# Side-chain replacements in a minibinder against the ribonuclease P protein component

The target is the ribonuclease P protein component: MERLKSHQEFTAVLRRRRRVSSRDLVIHLLTGDEAAGNRRAPGQGVHGSVAGRRMGLAVSKAVGNAVTRNRVKRRFRVLAANHEDSLPAVCDLVMRAKPGAARATYRSLDEQVSRLFADIMAKDGHSGPVDGRRINGAGEQM

The starting binder is: SDRQSLLIIAKILQASKDPEIRAAGRKYERALLNGEMTEADFERFDDLWHKVEEENPEDVDYDQ

Predicted structure:
């Protein structure tokens, strides 16, 4: 899974207000044409991966010290990679850790990431780029 | 506990430069302590948390 390239790309994902949430994390998303548009921002031609899945992490310093935050980032990267095939083929995600992520077990985070990715895919599969712009709950249809 | 983690976020809102966000942070802190948060309250709470973190990017580790 590739990384988001710039703070502007992070901001575009976060400002869409399309998200899915669990106990310990929030995932903000762009899919389909909106994700493709985020890679073709004005002043940028085709920038790297026009297709594919990209992910960014946002871990508040309120989560803990640098050691704790780095552990949370590492877990999120591994979990996102392990469940990547459950995501739409073209998407940009920002995974935000809630403070509780520092105390969550790996198994609990794995279940939460699995459920959130399946919810994202289920919404994209039925609504696609046409009208999937607000995803406020969790679903398990995958 | 999850409430303790959410109370940390409520305190982050109360440190915002925006007086309306500070007031919302106090309101949500009380609602969390009283068990009175609705689904709509959690949605707005998360939106405000995101806005405060955008205002203070130095308070967030972004992984680029």
């Amino acid at each position: 899974m590739e990384r988001l390239k710039s703070h502007q790309e992070f901001t575009a994902v976060l400002r869409r207000r399309r998200r899915v949430s669990s106990r310990d994390l929030v995932i903000h998303l762009l899919t389909g044409d909106e994700a493709a548009g985020n890679r073709r921002a004005p002043g940028q031609g085709v920038h790297g991966s026009v297709a594919g899945r990209r992910m960014g992490l946002a871990v508040s310093k309120a989560v803990g010290n640098a050691v704790t935050r780095n552990r949370v980032k590492r877990r999120f990267r591994v979990l996102a990679a392990n469940h990547e095939d459950s995501l739409p083929a073209v998407c940009d995600l920002v995974m935000r850790a809630k403070p509780g992520a520092a105390r969550a077990t790996y198994r609990s985070l794995d279940e939460q990431v699995s459920r959130l990715f399946a919810d994202i895919m289920a919404k994209d599969g039925h609504s696609g780029p046409v009208d999937g712009r607000r995803i406020n709950g969790a679903g398990e249809q995958m | 506990s999850d409430r303790q983690s959410l109370l940390i976020i409520a305190k982050i809102l109360q440190a915002s430069k925006d007086p309306e966000i500070r007031a919302a942070g106090r309101k949500y802190e009380r609602a969390l302590l009283n068990g009175e948060m609705t689904e709509a309250d959690f949605e707005r709470f998360d939106d405000l948390w995101h806005k405060v973190e955008e205002e203070n990017p130095e308070d967030v580790d972004y992984d680029q």

All structures and binding changes here are computed predictions, and none has been measured at the bench.

## Candidate 1: Asp61Leu

Relative to the starting parent sequence, Asp61Leu makes the predicted interaction with the target weaker. The binder's Asp61 sits in a short strand, pairing its backbone with target Val59 and forming salt bridges with target Arg69 and Lys73. The variant cannot be placed reliably, but leucine has no charge to offer those basic residues, which probably explains the loss.

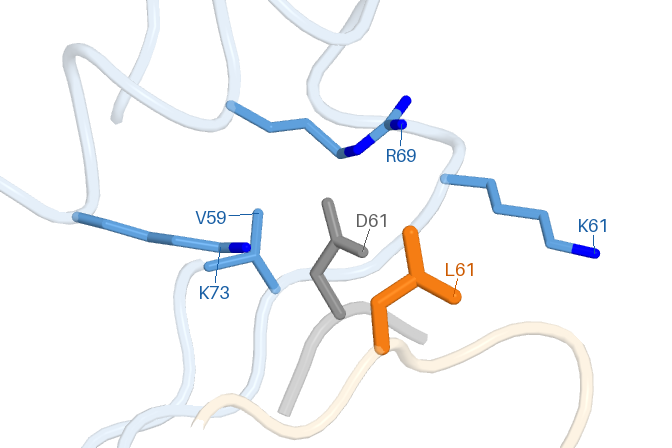
Asp61Leu, with the old side chain in gray, the new one in orange, and target Val59, Lys61, Arg69 and Lys73 in blue. Only one of the repeated predictions is pictured each time, with dashes for its possible hydrogen bonds; some don't hold up in repeat predictions, and the text doesn't count them.

## Candidate 2: Glu53Phe

So here's the deal with Glu53Phe: it is predicted to bind worse. Glu53, in the binder's third helix, hydrogen-bonds to target Ser60 and forms a salt bridge with target Arg96. Phenylalanine can do neither. Its position is uncertain, but a bulky ring seems a poor match for these polar partners.

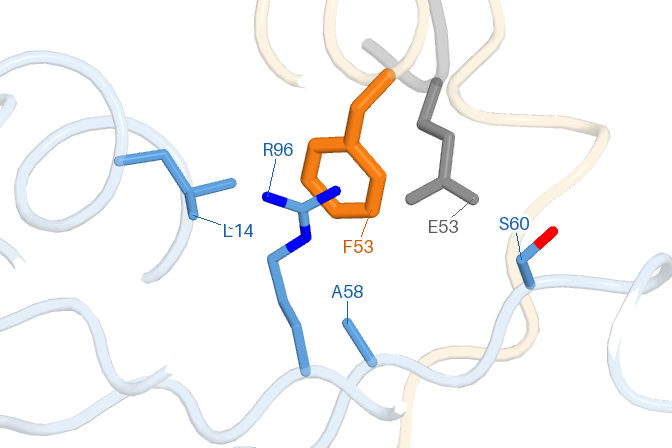
Glu53Phe with target Leu14, Ala58, Ser60 and Arg96.

## Candidate 3: His50Glu

His50Glu, within the binder's third helix, has a neutral influence on predicted binding. Histidine only grazes target Arg96, whereas glutamate rests against it, forms a salt bridge with target Arg19 and hydrogen-bonds to target His28. Elsewhere, binder Asp46 gains a salt bridge to target Lys98, while binder Ser5 loses its hydrogen bond to the backbone of target Gly100. The gains and losses may offset each other, and the parent sequence stays.

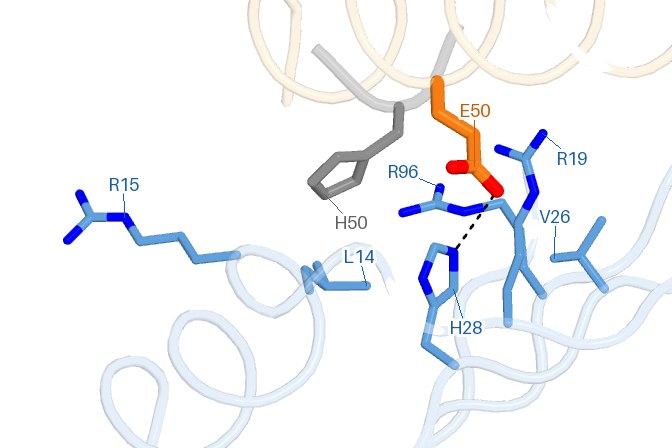
His50Glu with target Leu14, Arg15, Arg19, Val26, His28 and Arg96.

## Candidate 4: Gln64Asp

Grafting Gln64Asp onto the parent sequence leaves its predicted grip about the same. Gln64, the binder's last residue, only brushes target Arg3, Leu4, Ser6, His7 and Phe10, so there may be little to lose. No dependable structure shows what the aspartate does, and it is not kept.

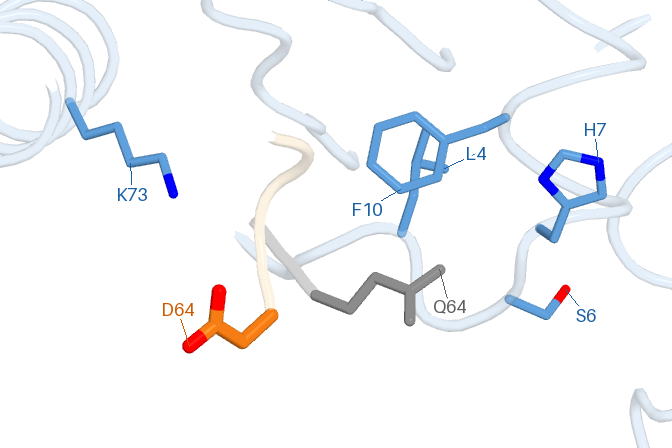
Gln64Asp with target Leu4, Ser6, His7, Phe10 and Lys73.

## Candidate 5: Glu43Ile

Glu43Ile versus the parent sequence on predicted binding: a tie. Glu43, in the binder's third helix, makes only glancing contact with target Arg19. The variant's placement is unresolved, but the tie suggests that this acid contributes little. The parent sequence stands.

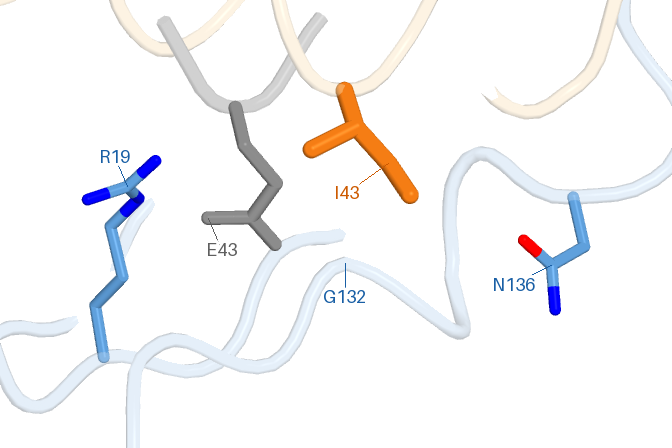
Glu43Ile with target Arg19, Gly132 and Asn136.

## Candidate 6: Glu58Phe

Relative to the parent sequence, Glu58Phe weakens the modelled interaction. Glu58 lies in the loop before the binder's strand and makes a backbone hydrogen bond to target Lys61. Phenylalanine could in principle keep that bond, and the variant has no trustworthy bound structure, so the cause is unclear. Losing negative charge near a lysine is one possibility.

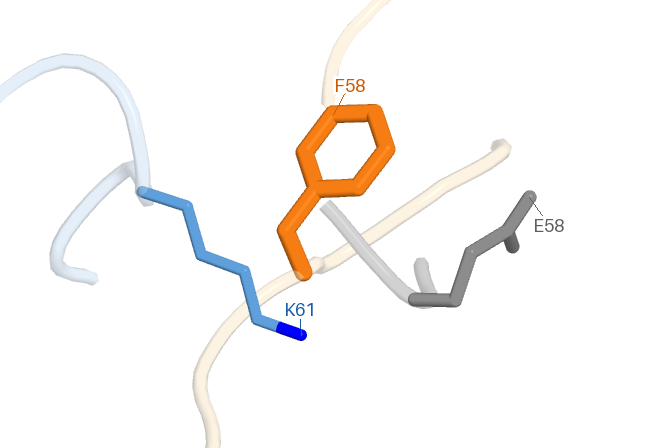
Glu58Phe, laid onto the parent sequence's pose, with target Lys61.

## Candidate 7: Trp49Glu

Here's the deal with Trp49Glu: it is expected to bind worse. Trp49, in the binder's third helix, lies against target Arg96 and Lys98. An acid might look attractive beside them, but arginine and lysine also have long hydrocarbon stems that suit a broad ring. Losing that surface is the likely cost, though the glutamate's position is uncertain.

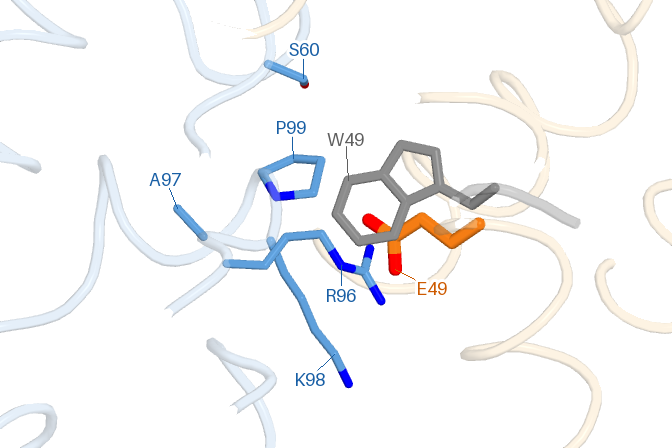
Trp49Glu with target Ser60, Arg96, Ala97, Lys98 and Pro99.

## Candidate 8: Asp59Glu

Asp59Glu, within the loop leading into the binder's strand, is neutral for predicted binding. Either residue makes the same backbone-to-backbone hydrogen bond with target Lys61. With the charge also preserved, the extra methylene apparently changes little, and it is not carried forward.

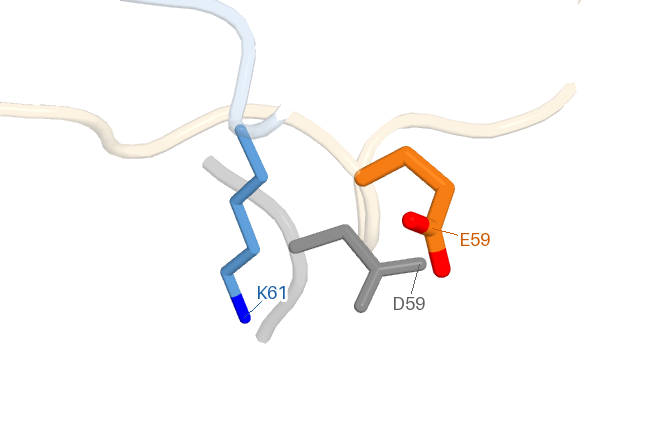
Asp59Glu with target Lys61.

## Candidate 9: Tyr62Gln

Grafting Tyr62Gln onto the parent sequence loosens its predicted grip. Tyr62 extends from the binder's strand onto target Phe10 and Ala58. The variant settles into no reliable arrangement, but a smaller, polar glutamine would presumably cover this hydrophobic patch less well than an aromatic ring.

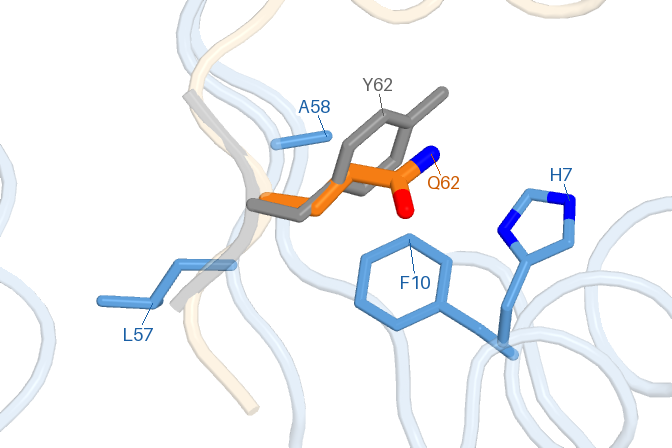
Tyr62Gln with target His7, Phe10, Leu57 and Ala58.

## Candidate 10: Gln64Glu

Gln64Glu versus the parent sequence on computed binding: a draw. The terminal glutamate leans on target His7 and Phe10, which glutamine only skims. Binder Asp46 also gains a hydrogen bond to target Ser21 and a salt bridge to target Lys98, and binder Asp63 meets target Lys73. These additions bring no clear benefit, for reasons the contacts do not reveal, so Gln64 stays.

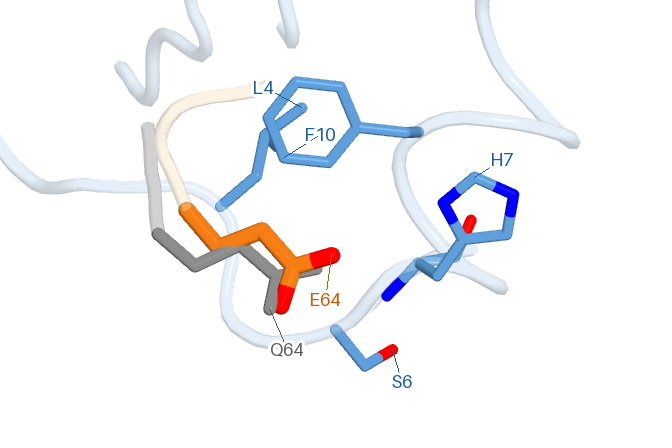
Gln64Glu with target Leu4, Ser6, His7 and Phe10.

## Candidate 11: Asp46Phe

Relative to the parent sequence, Asp46Phe makes the predicted interaction neither stronger nor weaker. This third-helix position trades a salt bridge with target Arg19 for packing against target Lys98. Meanwhile, binder Val60 gains contact with target Ser60, and binder Asp2 loses its salt bridge to target Arg23. It looks like an even exchange, and it is not kept.

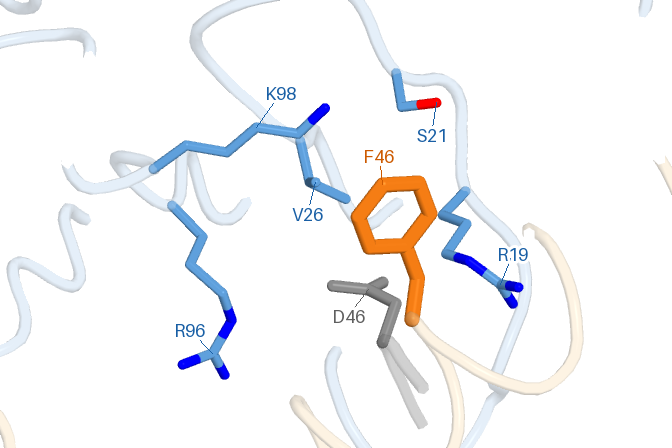
Asp46Phe with target Arg19, Ser21, Val26, Arg96 and Lys98.

## Candidate 12: Asp59Tyr

So here's the deal with Asp59Tyr: it is predicted to bind better, and it becomes the parent sequence. The contacts do not explain why, since this loop residue simply keeps its backbone hydrogen bond with target Lys61. Given that glutamate is neutral here, removing the charge or adding a ring might favor the loop's bound shape, but that is conjecture.

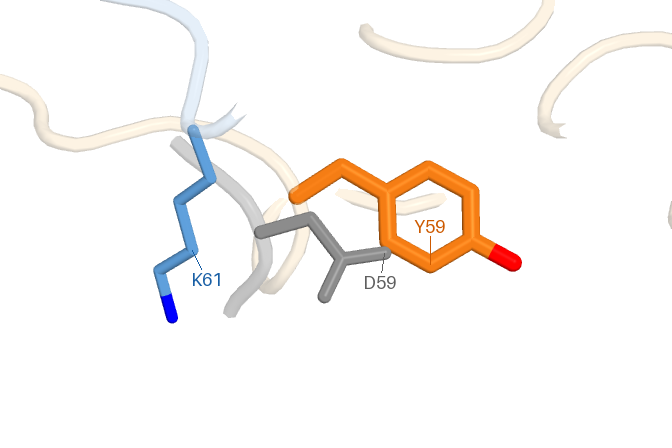
Asp59Tyr with target Lys61.

## Candidate 13: Leu6Val

Leu6Val, within the binder's first helix, disfavors predicted binding. Leu6 has no consistent target contact in the parent sequence, and the variant cannot be positioned with confidence, so any explanation is indirect. Valine is shorter, beta-branched and less comfortable in helices, and may disturb the binder's own fold.

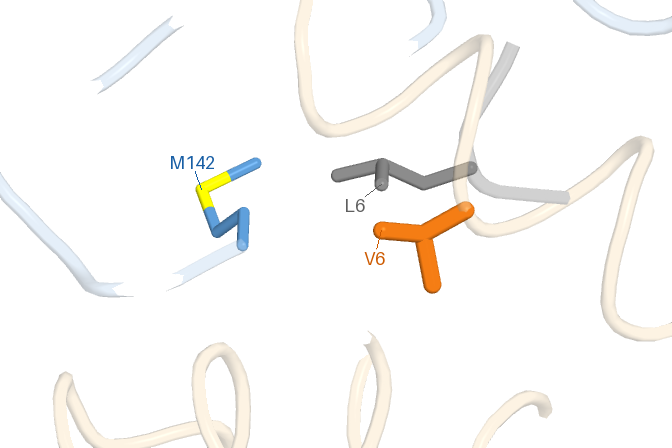
Leu6Val, laid onto the parent sequence's pose, with target Met142.

## Candidate 14: Glu54Leu

Grafting Glu54Leu onto the parent sequence greatly improves its predicted grip. Glu54, late in the binder's third helix, hardly reaches target Leu14 and Arg15, whereas leucine nestles against them. A nonpolar side chain probably suits the target's leucine and the stem of its arginine better.

The neighbors adjust too. Binder His50 gives up a hydrogen bond to target Arg96, instead touching target Leu14 and hydrogen-bonding to its backbone. Target Arg96 switches its salt bridge from binder Glu53 to binder Asp46. Leu54 joins Tyr59 in the parent sequence.

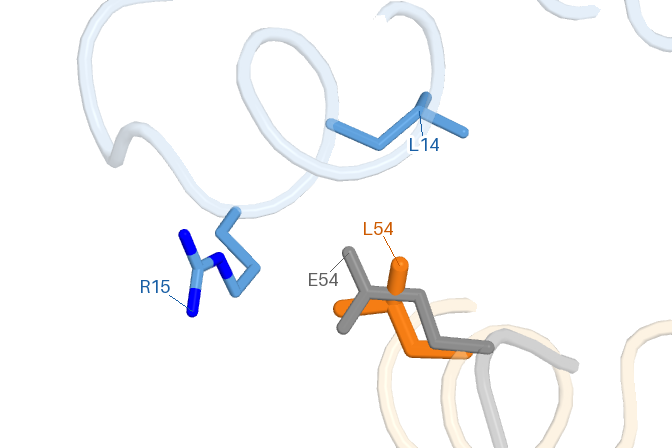
Glu54Leu with target Leu14 and Arg15.

## Candidate 15: Asp2Tyr

Asp2Tyr versus the parent sequence on predicted binding: advantage to the variant. In the current parent sequence, Asp2, at the start of the first helix, touches target Arg103 and forms a salt bridge with it. Tyrosine gives up the charge pairing but spreads across target Pro99, Gly100, Arg103 and Met142, and hydrogen-bonds to the backbone of target Ala138. The broader contact plausibly outweighs the lost salt bridge, and Tyr2 is carried forward.

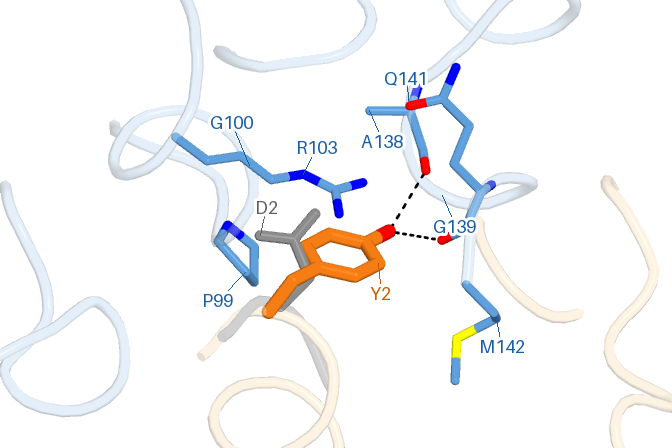
Asp2Tyr with target Pro99, Gly100, Arg103, Ala138, Gly139, Gln141 and Met142.

## Candidate 16: Ile8Lys

Relative to the parent sequence, Ile8Lys leaves the modelled interaction about as strong. Ile8, in the binder's first helix, now rests against target Ala62, and lysine does the same. Its hydrocarbon stem may stand in for isoleucine, but the replacement is not kept.

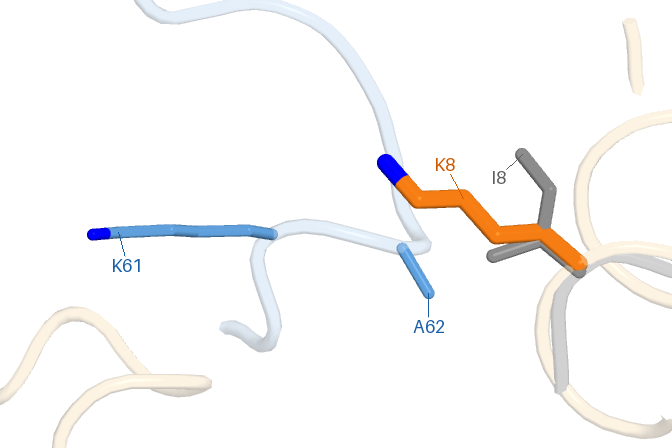
Ile8Lys with target Lys61 and Ala62.

## What this target wants from a binder

The best design combines Asp2Tyr, Glu54Leu and Asp59Tyr. It has a confidently modelled interface and is predicted to bind far better than the start.

Its sequence is: SYRQSLLIIAKILQASKDPEIRAAGRKYERALLNGEMTEADFERFDDLWHKVELENPEYVDYDQ

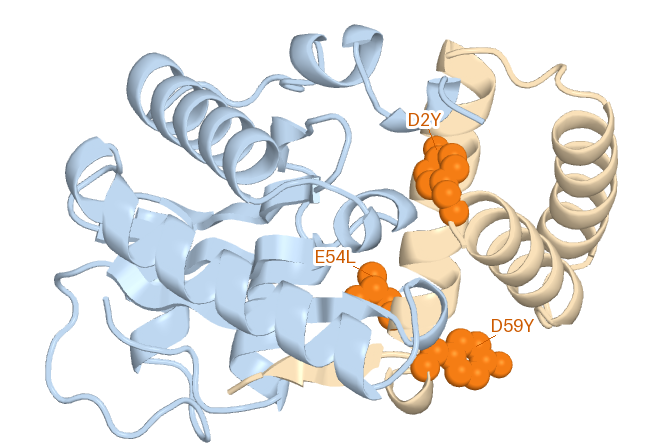
The whole final complex, with the target in pale blue, the binder in pale orange and the side chains that differ from the start as orange spheres.

The predictions favor a binder strand that pairs with the backbone of target Leu57 and Val59. It carries an acid at position 61 for target Arg69 and an aromatic ring at 62 for target Phe10, Leu14 and Ala58. Binder Asp63 adds salt bridges to target Arg3 and Arg77, though no candidate tests it.

On the binder's helices, they favor a large ring at 49 against target Lys98 and Pro99, a hydrogen-bonding glutamate at 53 for target Ser60, a hydrophobic residue at 54 for target Leu14 and Arg15, and tyrosine at 2 near target Pro99. Binder Leu6, Glu58 and Tyr59 are also preferred over the alternatives tried, for less certain reasons.

The changes to avoid, by these predictions, are swapping the rings at binder positions 49 and 62 for smaller polar groups, putting hydrophobic residues in place of the acids at 53, 58 and 61, and shortening Leu6 to valine. Although the target surface is rich in arginine and lysine, extra acids at binder positions 50 and 64 bring no clear gain. The predictions instead favor keeping the well-placed acids and adding nonpolar contact around target Leu14 and Pro99.